Q: Which surface of the target does this binder cover?

A: The target is 2Fe-2S iron-sulfur cluster binding domain-containing protein 2 from Brevibacillus. The 92-residue minibinder covers a helix bearing hydrophobic and charged side chains, the long loop after it, and part of the nearby strands. All structures and binding effects here are computed, and none has been checked by experiment.

Q: The target sequence is: MDQSGCVTVTVVQGEERSHLSVRTGGNLLLAMVRERFPVDFACTTGKCATCRLRMEIPPGSASEPSPTERYRLGADFAAGLRLSCQVYVTGPLTVYLPTSG

The starting binder sequence is: GPKRKKYSKRQAQVVYNMFLANLSPEKREKARRLMKEVAEEGPGDDEAWEALRDALIALIDPEKRRPLRFYAEILVVPLKDVGPEFDFDAPQ

The predicted pose of the binder on its target:
Amino acid sequence: MDQSGCVTVTVVQGEERSHLSVRTGGNLLLAMVRERFPVDFACTTGKCATCRLRMEIPPGSASEPSPTERYRLGADFAAGLRLSCQVYVTGPLTVYLPTSG
Amino acid sequence: GPKRKKYSKRQAQVVYNMFLANLSPEKREKARRLMKEVAEEGPGDDEAWEALRDALIALIDPEKRRPLRFYAEILVVPLKDVGPEFDFDAPQ
């Protein structure tokens, strides 16, 4: 980990793609807020769904969802949604922002 | 591309309240004073905001620091956007 560099997260809004550099193990919501992507949040504990976003996460590219995240997501987890405040990035992944900005 | 935007007073208030809820009353007062002082100096000094982030993390009890530092790291971003207009004395 301390020899790992950053990984690239692709952030998609509509037809536009941006790249977000995240230190391996870094929190996805924090990285997006620091870079001022237009993400919403009303909590950061996974107890609400405001930071819920569709993602494409290759195996091993992010932390497994905690029981709290799985409970909150329910069927949304199978649909490819994750709570960005609960995602710790360990490899390349793609996150989709809502098209309304 | 994705539009960058300033975060709102509401978003700052959410993280502010969550951060303070994890501190003792005495440490809440210290945190408020530190945040107010940096915000009143304006948003242009990134070193001051980074020092604030670190000072806020240091107020977290050591045994809780690792899981809770996340709140301080997020808080300074929208707090910097709002600046001196943020109501540090509002009821929690």

The binder's K5, in its N-terminal loop, rests on target P38 and shares a backbone hydrogen bond with target R36. What does K5V do?

A: It is predicted to be beneficial, and this variant becomes the baseline, the best design so far and the reference for what follows. Both contacts persist, while binder P2 gains target V11 and R17, and binder K3 gains a backbone hydrogen bond to target Q13. The beta-branched valine may favor an extended backbone that seats the loop.

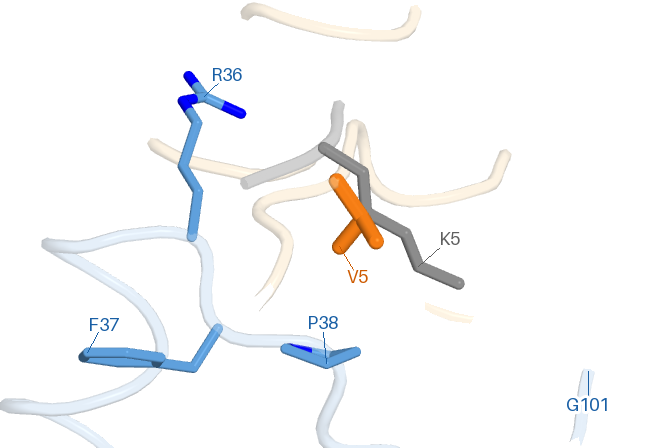
K5V, with the old side chain gray, the new one orange, and target residues including R36, F37 and P38 blue. These views use one predicted model apiece and draw its polar contacts as dashes; a bond that most other predictions lack is treated as absent in the text.

Q: Binder Y7 lies against target V33, R36 and F41 and hydrogen-bonds to the F37 backbone. How does Y7R fare?

A: The modelled interface deteriorates. Arginine bonds to the target backbone at F37 and V39 but loses F41, as does binder I74. The extra hydrogen bond apparently cannot make up for aromatic packing.

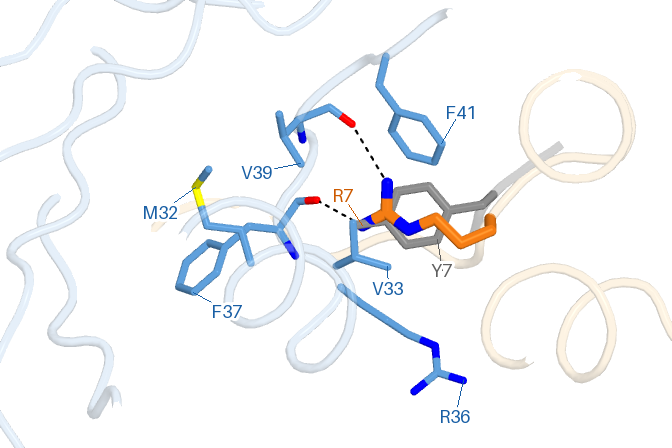
Y7R beside target V33, R36, F37, V39 and F41.

Q: What about G1Y? That binder glycine makes a backbone hydrogen bond to target E16.

A: It is predicted to be damaging. The same bond remains and the ring adds no contact, so the contacts leave this result unexplained.

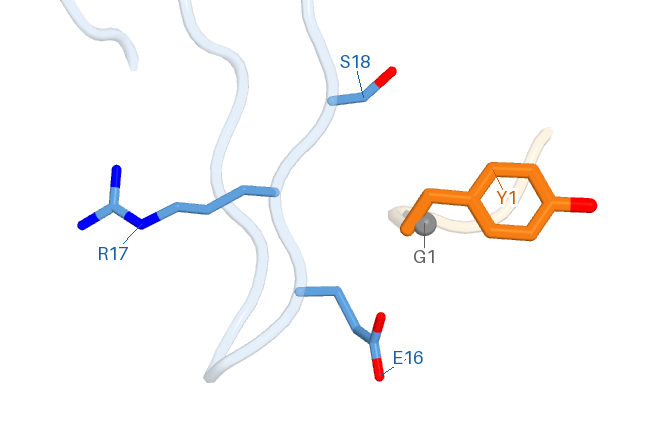
G1Y near target E16, R17 and S18.

Q: And K3T, where the binder's backbone bonds to target Q13?

A: The prediction is neutral, so the baseline keeps lysine. Threonine retains that bond and adds a side-chain hydrogen bond to Q13, perhaps worth little in competition with water.

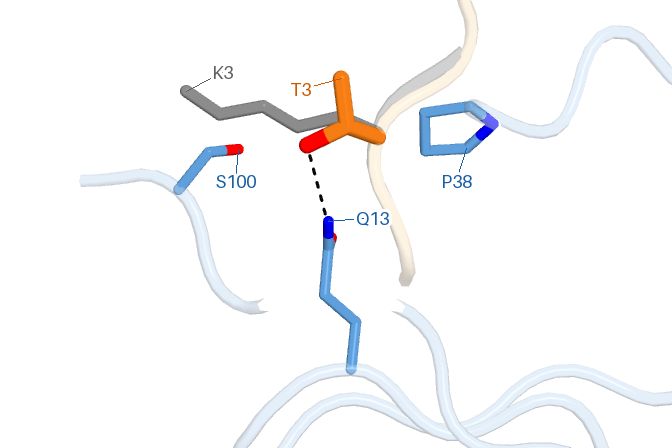
K3T with target Q13, P38 and S100.

Q: Binder V5 touches target P38 and pairs with the R36 backbone. What happens with V5Q?

A: It is predicted to be deleterious, although glutamine keeps those interactions, reaches target F37 and bonds to the V39 backbone. Like lysine, it is long and flexible, which suggests that valine's shape matters more than added contacts.

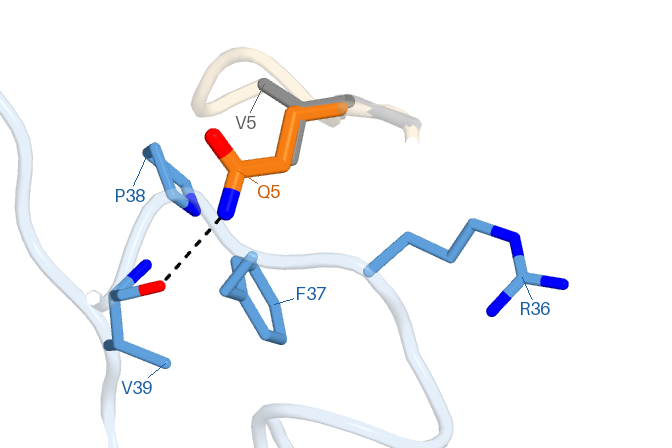
V5Q alongside target R36, F37, P38 and V39.

Q: In the binder's third helix, R53 sits near the similarly charged target R34. Does R53K matter?

A: The modelled interface is about as good, and the baseline stands. Lysine is still positive and still near R34, so any repulsion probably remains.

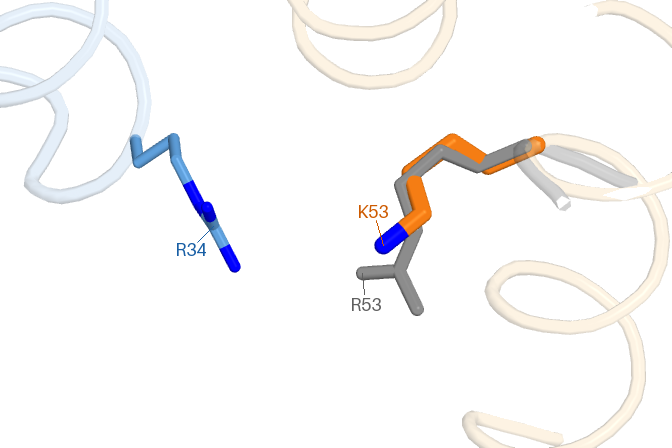
R53K near target R34.

Q: Y71, in the binder's fourth helix, leans on target T44. What does Y71S do?

A: It is predicted to be tolerated, but is not carried forward. Serine only grazes T44, while binder M18 picks up that residue and binder E73 forms a salt bridge with target R34. The tyrosine ring seems dispensable.

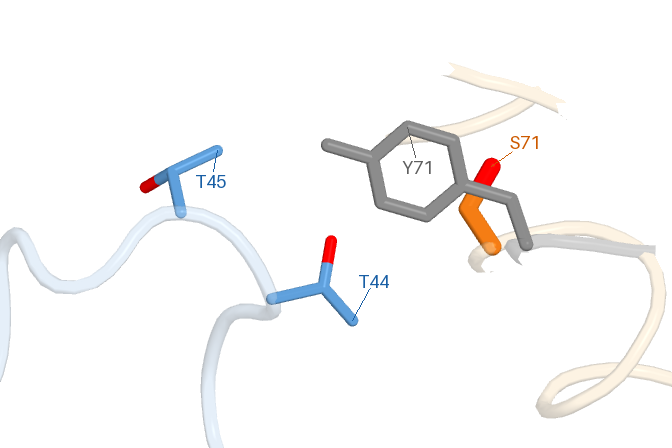
Y71S beside target T44 and T45.

Q: How about Y7I, replacing the binder tyrosine that meets target V33, R36, F41 and the F37 backbone?

A: The modelled interface deteriorates. Isoleucine keeps only V33, and binder R4 loses a salt bridge with target E35. Hydrophobicity alone seems insufficient without tyrosine's reach and hydroxyl.

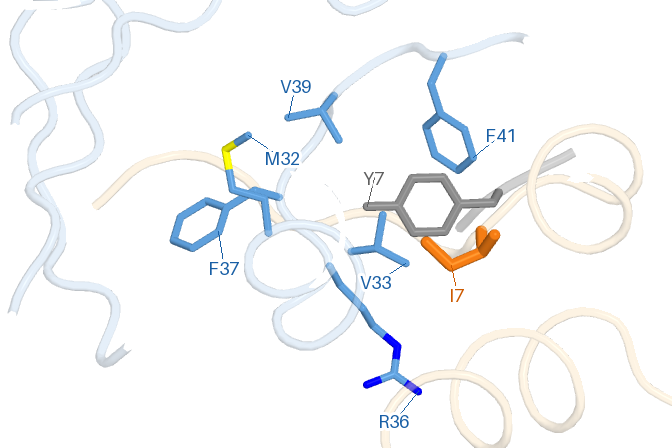
Y7I among target V33, R36, F37 and F41.

Q: And Y7V, at that same tyrosine?

A: It is predicted to be severely damaging. Valine hardly reaches even target V33, and binder V14 and I74 lose target A42 and F41, respectively. Such a short side chain probably leaves a gap that unsettles neighboring packing.

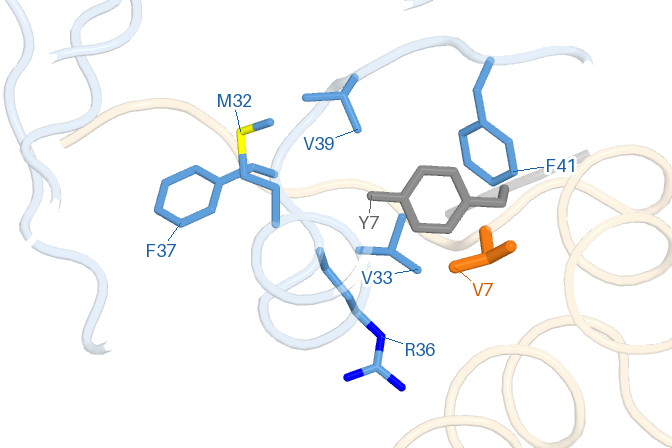
Y7V among target V33, R36, F37 and F41.

Q: The baseline still has Y71 against target T44. What does Y71Q give?

A: The modelled interface improves, making this the new baseline. Glutamine stays against T44 and hydrogen-bonds to both it and the target's C43 backbone. Binder M18 also gains target A42, and binder P78 gains F41. The amide plausibly reaches polar groups that serine is too short for and tyrosine is poorly shaped to engage.

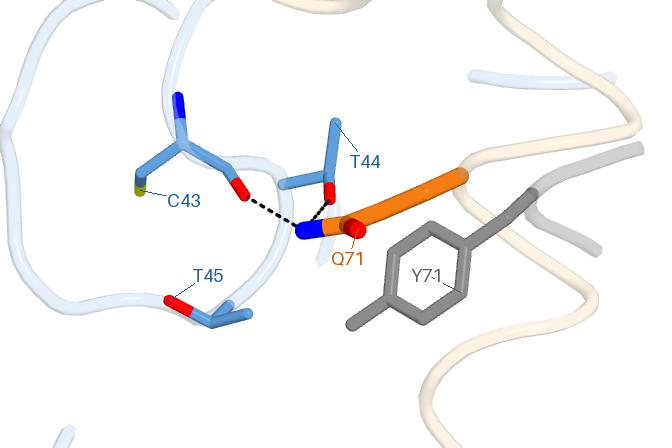
Y71Q with target C43, T44 and T45.

Q: V15, in the binder's first helix, contacts target F41. What is the effect of V15M?

A: It is predicted to be neutral, and valine stays. Methionine touches target T44 as well as F41, but binder Q71 loses its bond to the C43 backbone, so gain and loss may cancel.

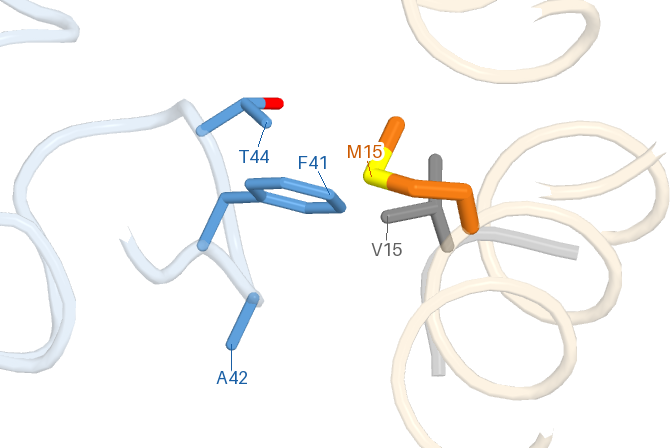
V15M near target F41, A42 and T44.

Q: In the same helix, R10 forms a salt bridge with target D40. How does R10K do?

A: It is predicted to be tolerated, leaving the baseline unchanged. Lysine makes no lasting contact with the target, which suggests that the bridge contributes little.

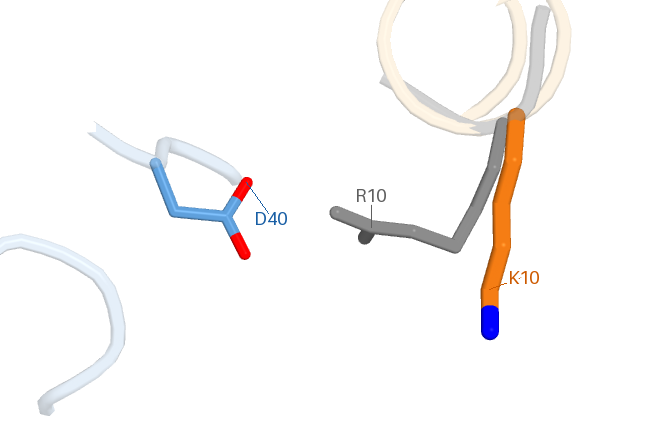
R10K near target D40.

Q: What if R10F removes the charge facing target D40 altogether?

A: That is also predicted to be neutral, and arginine stays. Phenylalanine finds no stable partner, further suggesting that this position is peripheral.

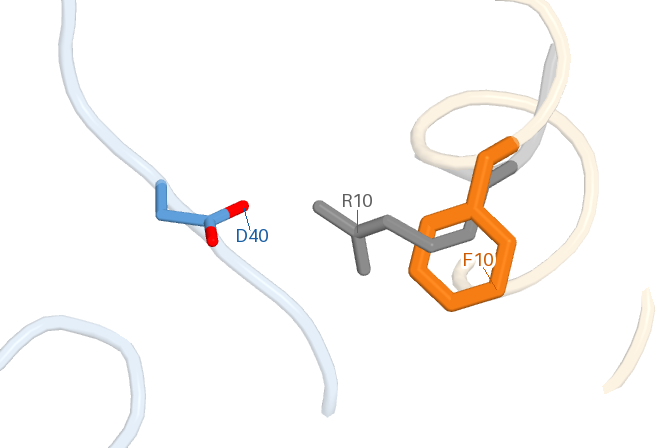
R10F near target D40.

Q: Binder E73, in the fourth helix, lies on target L30 and forms a salt bridge with R34. What about E73V?

A: This replacement is predicted to be deleterious. Valine preserves the L30 contact but cannot pair with R34. A negative charge probably suits this spot, though the bridge comes and goes among models that retain glutamate.

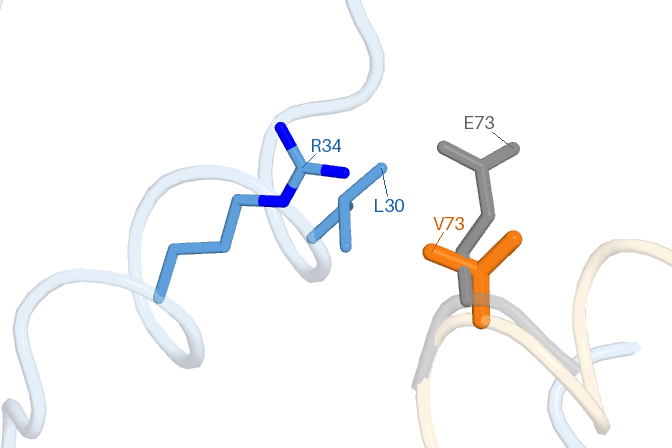
E73V beside target L30 and R34.

Q: In that helix, F70 contacts target N27, L29, L30, T44 and C85. What does F70L do?

A: The modelled interface improves greatly, and this variant becomes the baseline. Leucine keeps all those partners except L29, and binder V15 gains target A42. The smaller, branched side chain may fit the site better and let the helices settle, although the contacts alone hardly explain so large an effect.

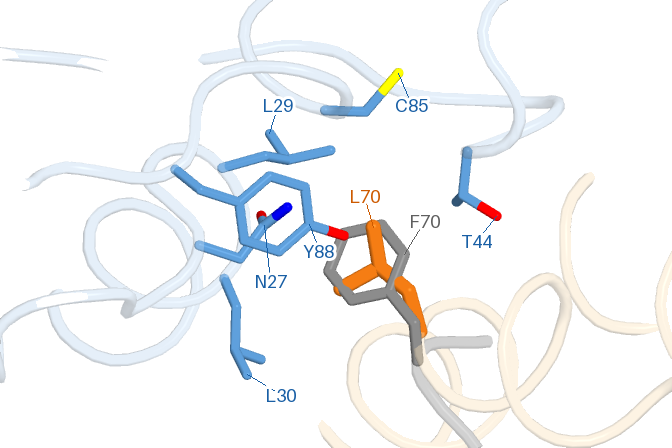
F70L among target N27, L29, L30, T44 and C85.

Q: Further along, binder P78 touches target F41. How does P78F fare?

A: It is predicted to be strongly deleterious. The ring contacts target V33 and F41, but binder Y7 loses F41, and binder Q11 loses its hydrogen bonds to target D40 and the V39 backbone. The added bulk probably displaces more valuable interactions.

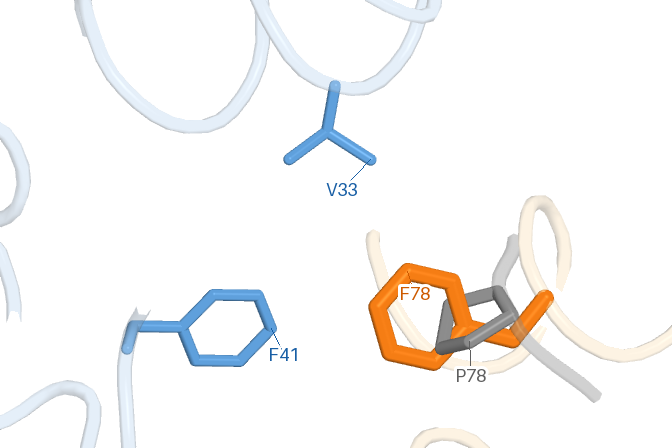
P78F beside target V33 and F41.

Q: Binder D81, also in the fourth helix, forms a salt bridge with target R36. What follows from D81V?

A: The modelled interface deteriorates sharply. Valine has no persistent target contact, binder Y7 loses its bond to the target's F37 backbone, and binder Q11 loses its bonds to V39 and D40. The aspartate may hold R36 in place and so help align the binder with the target loop.

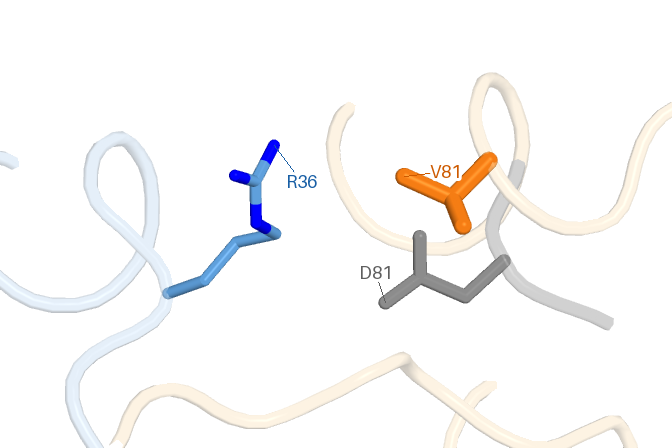
D81V near target R36.

Q: Binder L70 now meets target N27, L30, T44 and C85. What about L70M?

A: It is predicted to be damaging. Methionine loses L30 while keeping the others, and binder V15 loses target A42. An unbranched, flexible chain probably fills this site less snugly than leucine.

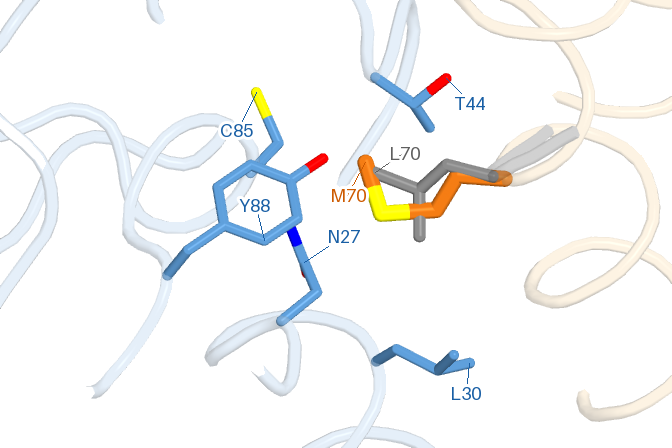
L70M among target N27, L30, T44 and C85.

Q: In the binder's N-terminal loop, R4 hydrogen-bonds to target S18 and the E35 backbone, forms a salt bridge with E35, and lies along R36 and F37. What does R4F do?

A: It is predicted to be neutral and is not adopted. Phenylalanine keeps only R36 and F37, and binder P2 loses target V11, Q13 and R17. Ring packing may compensate, or the lost contacts may be worth little.

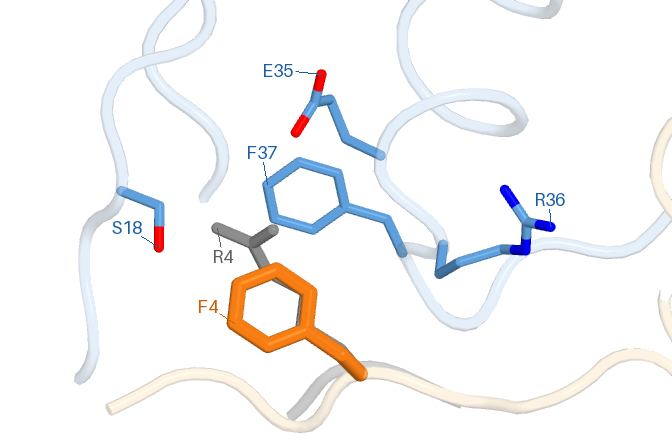
R4F with target S18, E35, R36 and F37.

Q: Which design is best overall?

A: The variant carrying K5V, Y71Q and F70L is predicted to be far better than the start, and its interface is modelled with confidence. Its sequence is: GPKRVKYSKRQAQVVYNMFLANLSPEKREKARRLMKEVAEEGPGDDEAWEALRDALIALIDPEKRRPLRLQAEILVVPLKDVGPEFDFDAPQ

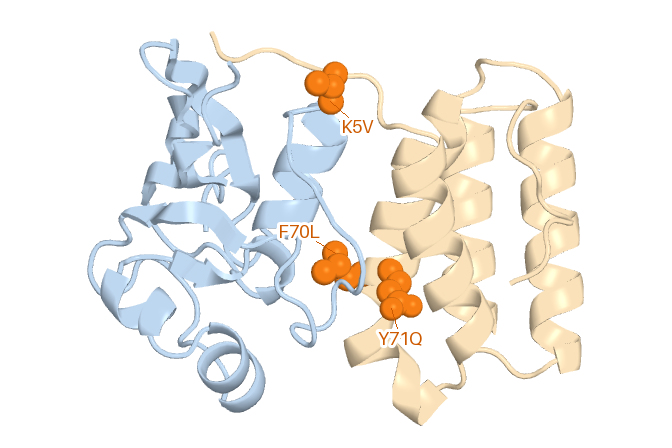
The final complex, with the target pale blue, the binder pale orange, and the side chains changed by K5V, F70L and Y71Q as orange spheres.

Q: What does this target want from a binder?

A: The predictions favor a well-fitted hydrophobic center over target L30, V33 and F41. On the binder, that means tyrosine at 7 for its ring and hydroxyl, leucine at 70, and the compact proline at 78. Binder I74 and V77 complete this patch, though no variant tests them.

Around it, the models favor valine at binder position 5, glutamine at 71 facing target C43 and T44, and acidic residues at 73 and especially 81, facing target R34 and R36. Binder positions 3, 4, 10, 15 and 53 tolerate the replacements tried without benefiting.

The predictions argue against tyrosine at 1, long polar chains at 5, giving up the ring at 7, phenylalanine or methionine at 70, a bulky ring at 78, and trading either acid for valine. They favor preserving the fit around target F41 and its loop over simply adding contacts.